Interviewer: How does a binder grip exposed β-strands where oily side chains lie beside a charged loop? That is the problem on this target, a Streptomyces PqqD family chaperone of lasso peptide biosynthesis.

The target sequence: MRLAQSVSTLDTDDGTVLLHERDGKFYQLNATGSEVLSRLLAGERLPDVVSGIAERSGAVRETVHRDVTALIDRLRGAGLVAP

The starting 73-residue minibinder: SSRSREEELEELLEELKERLEKLREKLGDDPETYRKLIHWVEILRRLGSGSSDAEDIIEFIIEFIEKKERRLQ

Here is the predicted structure of the unmutated complex.
Amino acid sequence: MRLAQSVSTLDTDDGTVLLHERDGKFYQLNATGSEVLSRLLAGERLPDVVSGIAERSGAVRETVHRDVTALIDRLRGAGLVAP
Amino acid sequence: SSRSREEELEELLEELKERLEKLREKLGDDPETYRKLIHWVEILRRLGSGSSDAEDIIEFIIEFIEKKERRLQ
């Protein structure tokens, strides 16, 4: 997974903000979304990202998987990431 | 006399760019961030005032600037 060509990002204290530079759409991710994005962009596999979040948070793995998948679908649907 | 919305936006964007450049010079603590935010100001200039997200981007930049400017006080 990688950022789409016309997307720029900034890391902040509260998470990550993204700008789609062609249309000026502005997106904000909280700290968990920022971690998911960062790890997937670094080439980590989805199951490993989900397991790491679930272990550190104590959340049910299936719930984390659903939330991470939903986030990825939103980012893809918004044109922010490519496979 | 009153100013057009475009003139008001242009003046604001130039002010934000100048404040970001001053912060980069005086603090030097987030050089990539200042460059990216200045680039985002130029994107807003190119796209104009047509998007509701423009206000969100502007508010984000203003809040960033104000937080950093408190360190100069």

Designer: It has to cover nonpolar surface without stranding polar groups. All structures and outcomes here are computed, not measured. Each step changes the working design, meaning the best binder so far, and residues are the binder's unless I assign them to the target.

Interviewer: Would a variant with I43Y, L47H, D53L and F60Y outcompete the starting design?

Designer: No, it is predicted to lose badly. On helix 3, Y60 keeps target L10 and T12 but gives up target V17 and F26. In the loop, L53 loses aspartate's hydrogen bond to the target F26 backbone. On helix 2, Y43 keeps the same partners and H47 finds none. The whole binder shifts, and no single change can be blamed.

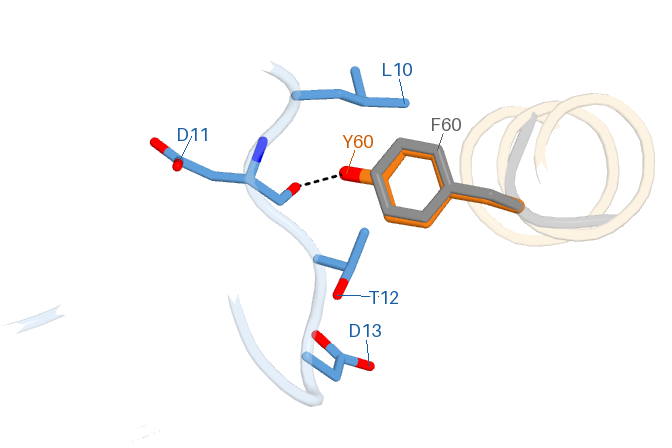
F60Y near target L10, D11, T12 and D13, with the old binder laid onto the new pose, the old side chain gray, the new orange and target residues blue. In every panel, a dashed line is a polar contact in that particular model; only those that persist from model to model count as bonds in the text.

Interviewer: Does the I43V variant retain less affinity?

Designer: No, it is predicted to hold more, so V43 enters the working design. Valine, one carbon smaller, still meets target L19 and E21, while K36 and W40 gain packing against target T9. Perhaps the smaller branch lets helix 2 settle more snugly.

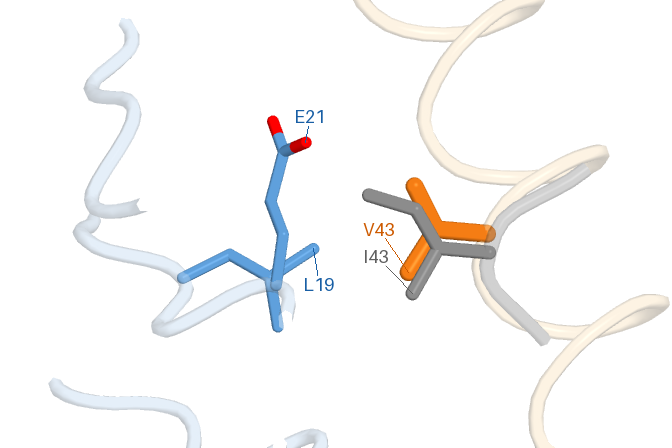
I43V beside target L19 and E21.

Interviewer: What is your verdict on K36V, D56E and K67N: help, hindrance or neither?

Designer: A predicted help, and all three carry forward. On helix 2, V36 loses lysine's hydrogen bond to the target T9 backbone but stays against target L10, a fitting nonpolar partner. N67 drops a salt bridge to target D13, and E56 still only grazes target F26. Elsewhere, L47 settles against target R22 and D23, and S52 gains a backbone hydrogen bond with the latter. Those gains may outweigh the losses, but the credit belongs to the set.

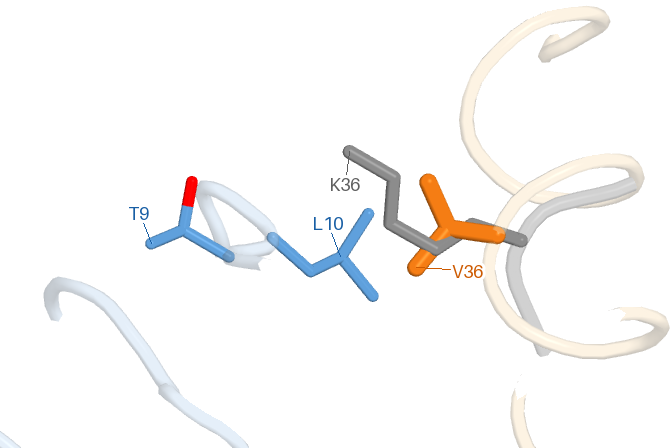
K36V beside target T9 and L10.

Interviewer: Tag S49I as better, worse or a tie.

Designer: A predicted tie, so S49 stays. Neither side chain at this loop position steadily reaches the target. S52 picks up target K25 while L47 lets go of target R22 and D23, apparently for no net benefit.

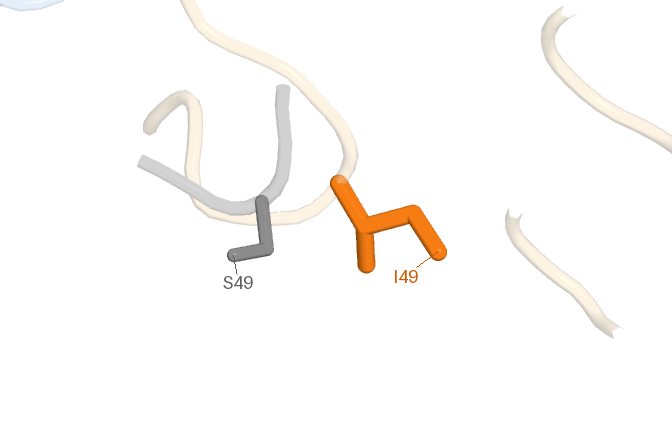
S49I, with no target residue close enough to draw.

Interviewer: Is a variant with W40F, E56A and I57A going to bind worse?

Designer: Yes, far worse in the prediction. From helix 2, W40 hydrogen-bonds to target S8 and spreads over target T9, L10, V17, L19 and F26. Phenylalanine, smaller and lacking the ring NH, keeps only target L19 and F26. A57 also loses target L19, although A56 rests on target F26. I suspect the missing tryptophan, but this step doesn't isolate it.

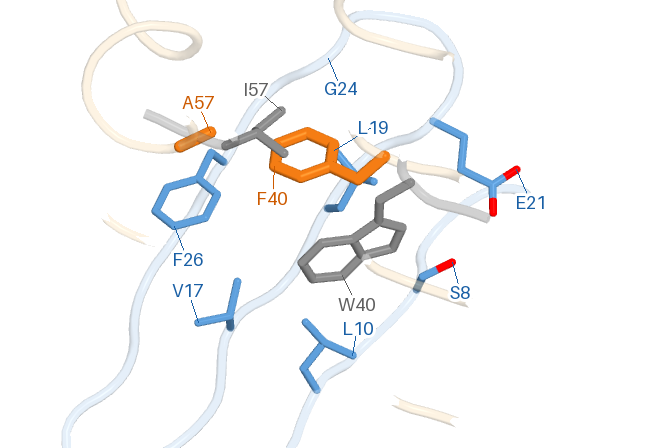
W40F and I57A among target S8, L10, V17, L19, E21, G24 and F26.

Interviewer: Help me understand how F60E affects recognition of the target.

Designer: Predicted recognition suffers greatly. F60 covers target T12, V17 and F26, whereas glutamate reaches only the last, and the binder's loop loses backbone hydrogen bonds to target D23 and G24. As a lone change, this shows that position 60 matters, probably because a charged carboxylate is a poor cover for a largely oily patch.

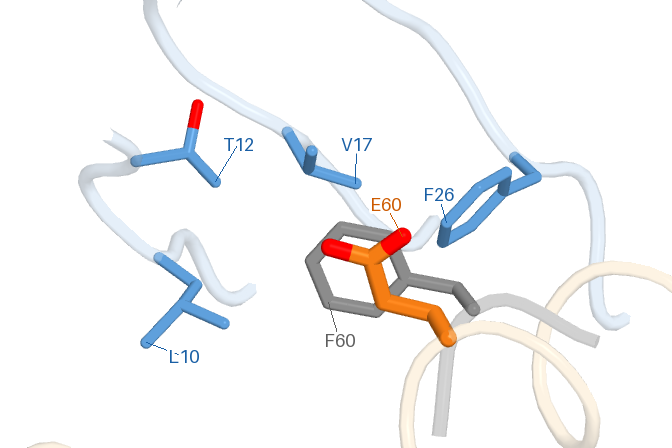
F60E near target L10, T12, V17 and F26.

Interviewer: Would V43F, L47M and F60L together outcompete the working design?

Designer: No, the variant is expected to lose by a wide margin. L60 merely brushes the patch that the ring covered, and M47 leaves target R22 and D23. F43 adds target G24, and E56 hydrogen-bonds to target Q28, without making up the difference. Being nonpolar may not suffice at 60, though the other changes cloud that reading.

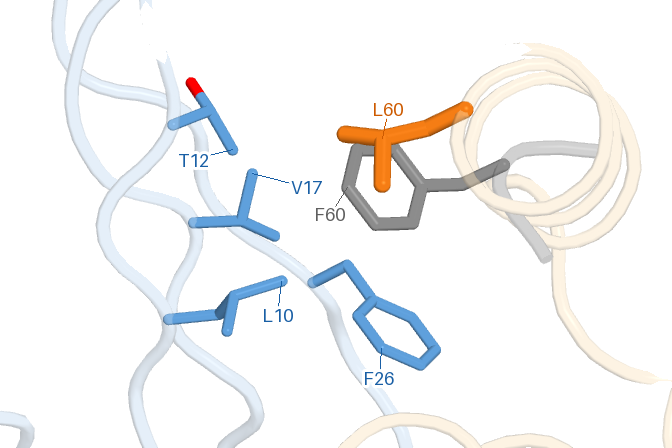
F60L near target L10, T12, V17 and F26.

Interviewer: Does the binder retain less affinity with L37M, R46G, L47I and D53I?

Designer: Yes, much less, as modelled. M37 still meets target L10, and G46 gives up only a marginal contact. But I53 loses hydrogen bonds to target G24 and F26, I47 only skims the target's loop, and V43 slips off target L19. Glycine may also loosen helix 2, so several causes are plausible.

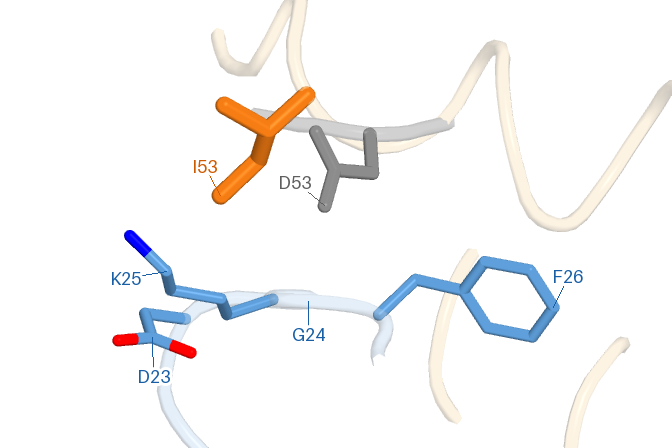
D53I beside target D23, G24, K25 and F26.

Interviewer: Is I57A alone a help, a hindrance or neither?

Designer: Neither, really, by prediction, so I57 stays. This helix 3 alanine keeps target F26 and loses target L19, while E56 closes onto target F26. The loop's hydrogen bonds to target D23, G24 and F26 disappear without evident cost. That suggests they are dispensable, and points further toward W40F in the earlier step containing I57A.

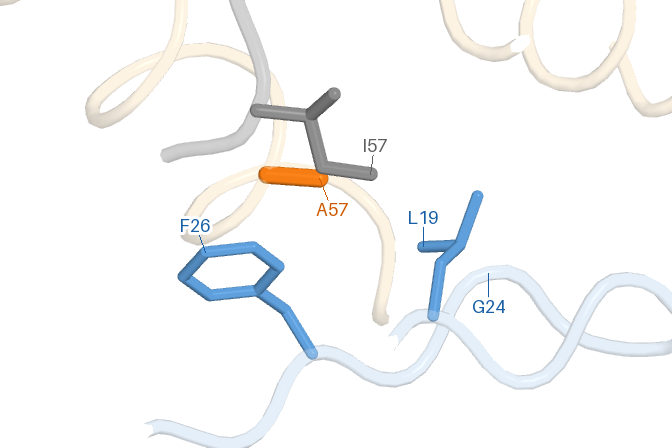
I57A near target L19, G24 and F26.

Interviewer: Better, worse or tie for E56Q?

Designer: A computed tie, and E56 remains. Both side chains only graze target F26, so the charge seems to matter little here.

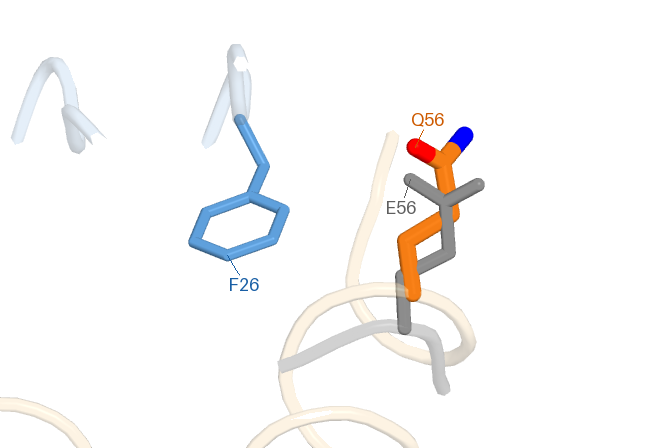
E56Q beside target F26.

Interviewer: Will L37K, W40I and L47V make it bind worse?

Designer: Yes, the prediction is far worse. No reliable placement emerges, so I can't describe new contacts. Previously L37 lay on target L10, W40 spanned the strands, and L47 met target R22 and D23. Adding charge at the first site while shrinking the others plausibly removes too much nonpolar cover.

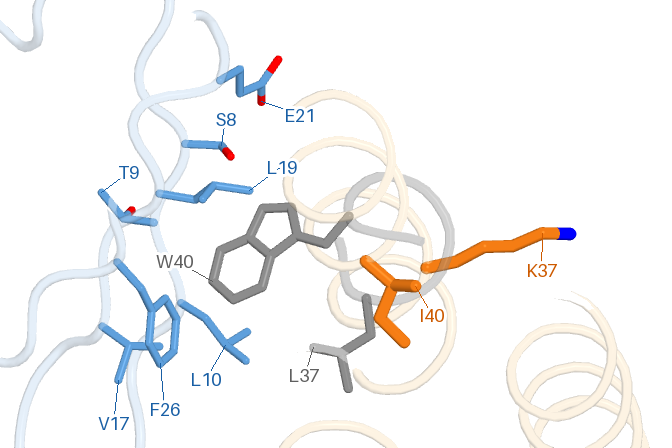
W40I and L37K, laid onto the earlier design's pose, near target S8, L10, V17, L19 and F26.

Interviewer: I wonder what G28P, R35E, V43I and D53G do to recognition.

Designer: Modelled recognition suffers. Positions 28 and 35 have no lasting target contact before or after. I43 undoes the helpful valine change and here loses target L19, while G53 surrenders aspartate's hydrogen bonds and its packing against target K25 and F26. Either could contribute, as could effects on the binder's fold.

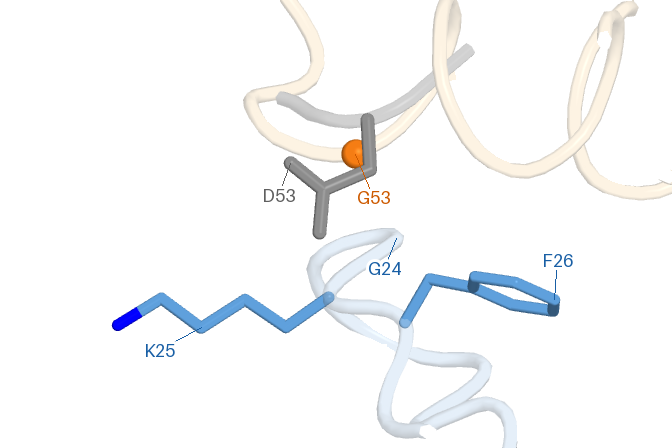
D53G beside target G24, K25 and F26.

Interviewer: Would I57R outcompete the working design?

Designer: No, it is predicted to lose. Arginine abandons target L19 and F26 to hydrogen-bond with the backbone of target D23 and G24, which the binder's loop releases. Since alanine is tolerated, the trouble is probably fitting a long, charged side chain here, more than losing isoleucine's bulk.

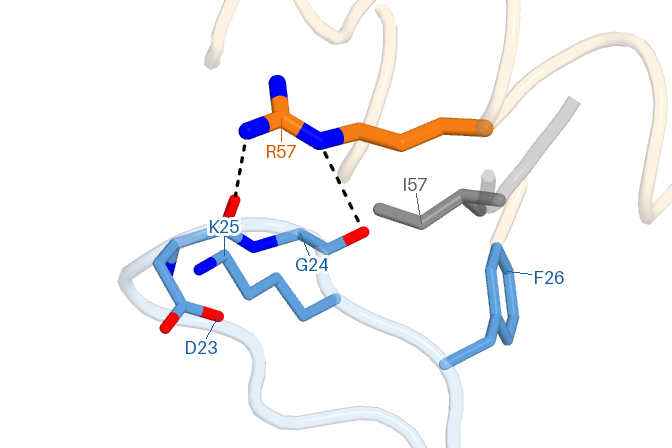
I57R near target D23, G24, K25 and F26, with the old binder laid onto the new pose.

Interviewer: Does a variant with W40L, E55D and F60W retain less affinity?

Designer: Yes, far less is predicted. Its position on the target is too uncertain for reading contacts. E55 had no steady partner, whereas W40 and F60 both covered target V17 and F26. Shrinking one and enlarging the other may spoil their joint fit.

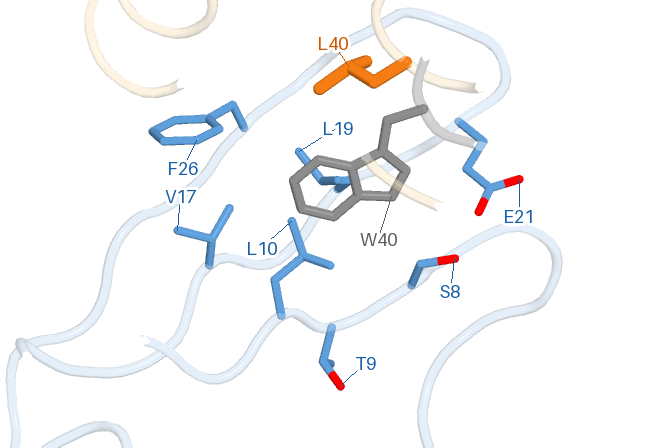
W40L near target S8, L10, V17, L19 and F26.

Interviewer: Your verdict on S2R, W40V, D53R and E56D?

Designer: A large predicted hindrance, again without a trustworthy pose. S2 on helix 1 had no regular target contact, and E56 had little. Likelier causes are valine's inability to span the strands like tryptophan, and placing a positive arginine where D53 met target K25.

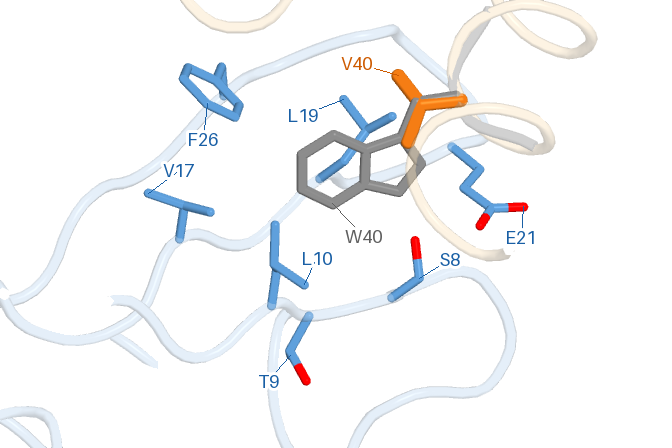
W40V, laid onto the earlier design's pose, near target S8, L10, V17, L19 and F26.

Interviewer: How would you tag E11R, T33A, S52P and I57A: better, worse or tie?

Designer: Better, by prediction, and all four are kept. R11 stays out of the interface, A33 retains target L10, and A57 retains target F26. P52 loses serine's backbone hydrogen bond with target D23, but S51 now bonds to that residue. W40 trades target L10 for target L18, and D53 loses its hydrogen bonds. Since I57A alone ties, the gain presumably needs its companions. Proline might stiffen the loop usefully, but the contacts don't settle it.

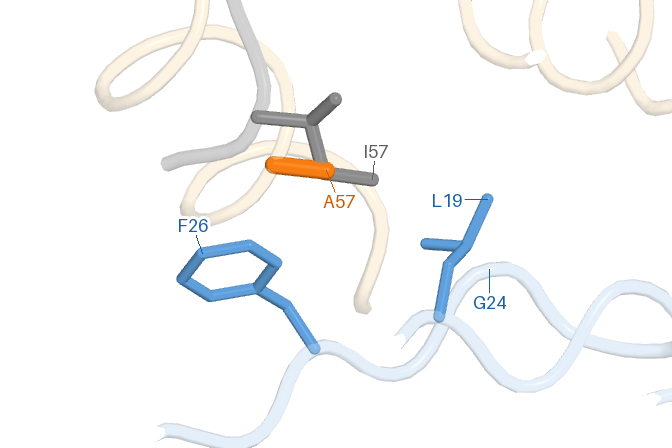
I57A near target L19, G24 and F26.

Interviewer: Which design comes out best overall?

Designer: That one, predicted to bind far better than the start. It carries E11R, T33A, K36V, I43V, S52P, D56E, I57A and K67N.

Its sequence: SSRSREEELERLLEELKERLEKLREKLGDDPEAYRVLIHWVEVLRRLGSGSPDAEEAIEFIIEFIENKERRLQ

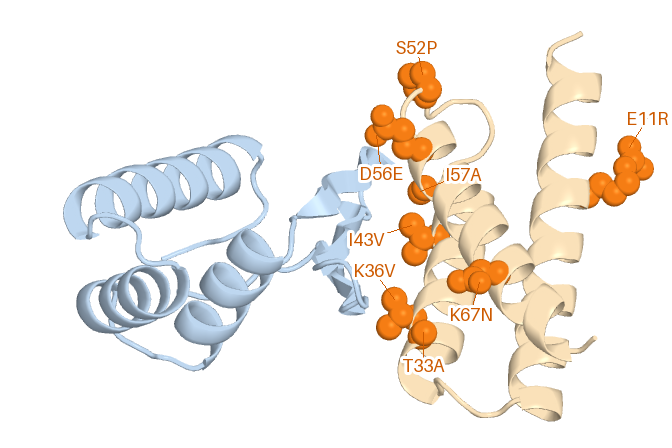
The whole final complex, with the target pale blue, the binder pale orange and side chains that differ from the start as orange spheres.

Interviewer: So what does this target want from a binder?

Designer: The predictions favor two aromatics over target V17 and F26: W40, which also hydrogen-bonds to target S8, and F60. Every variant replacing either fares far worse, though only F60 is changed alone. Around them, they favor nonpolar A33, V36 and L37 on target L10, valine over isoleucine at 43, and alanine or isoleucine at 57 against target F26.

Along the polar edge, H39 hydrogen-bonds to target E21, L47 lies on target R22 and D23, S51 bonds to the target D23 backbone, and D53 meets target K25. Keeping L47 and D53 looks prudent, although they are only ever replaced alongside other changes. The predictions argue against shrinking W40, placing glutamate at 60 or arginine at 57, and, less certainly, putting a bulky ring at 43.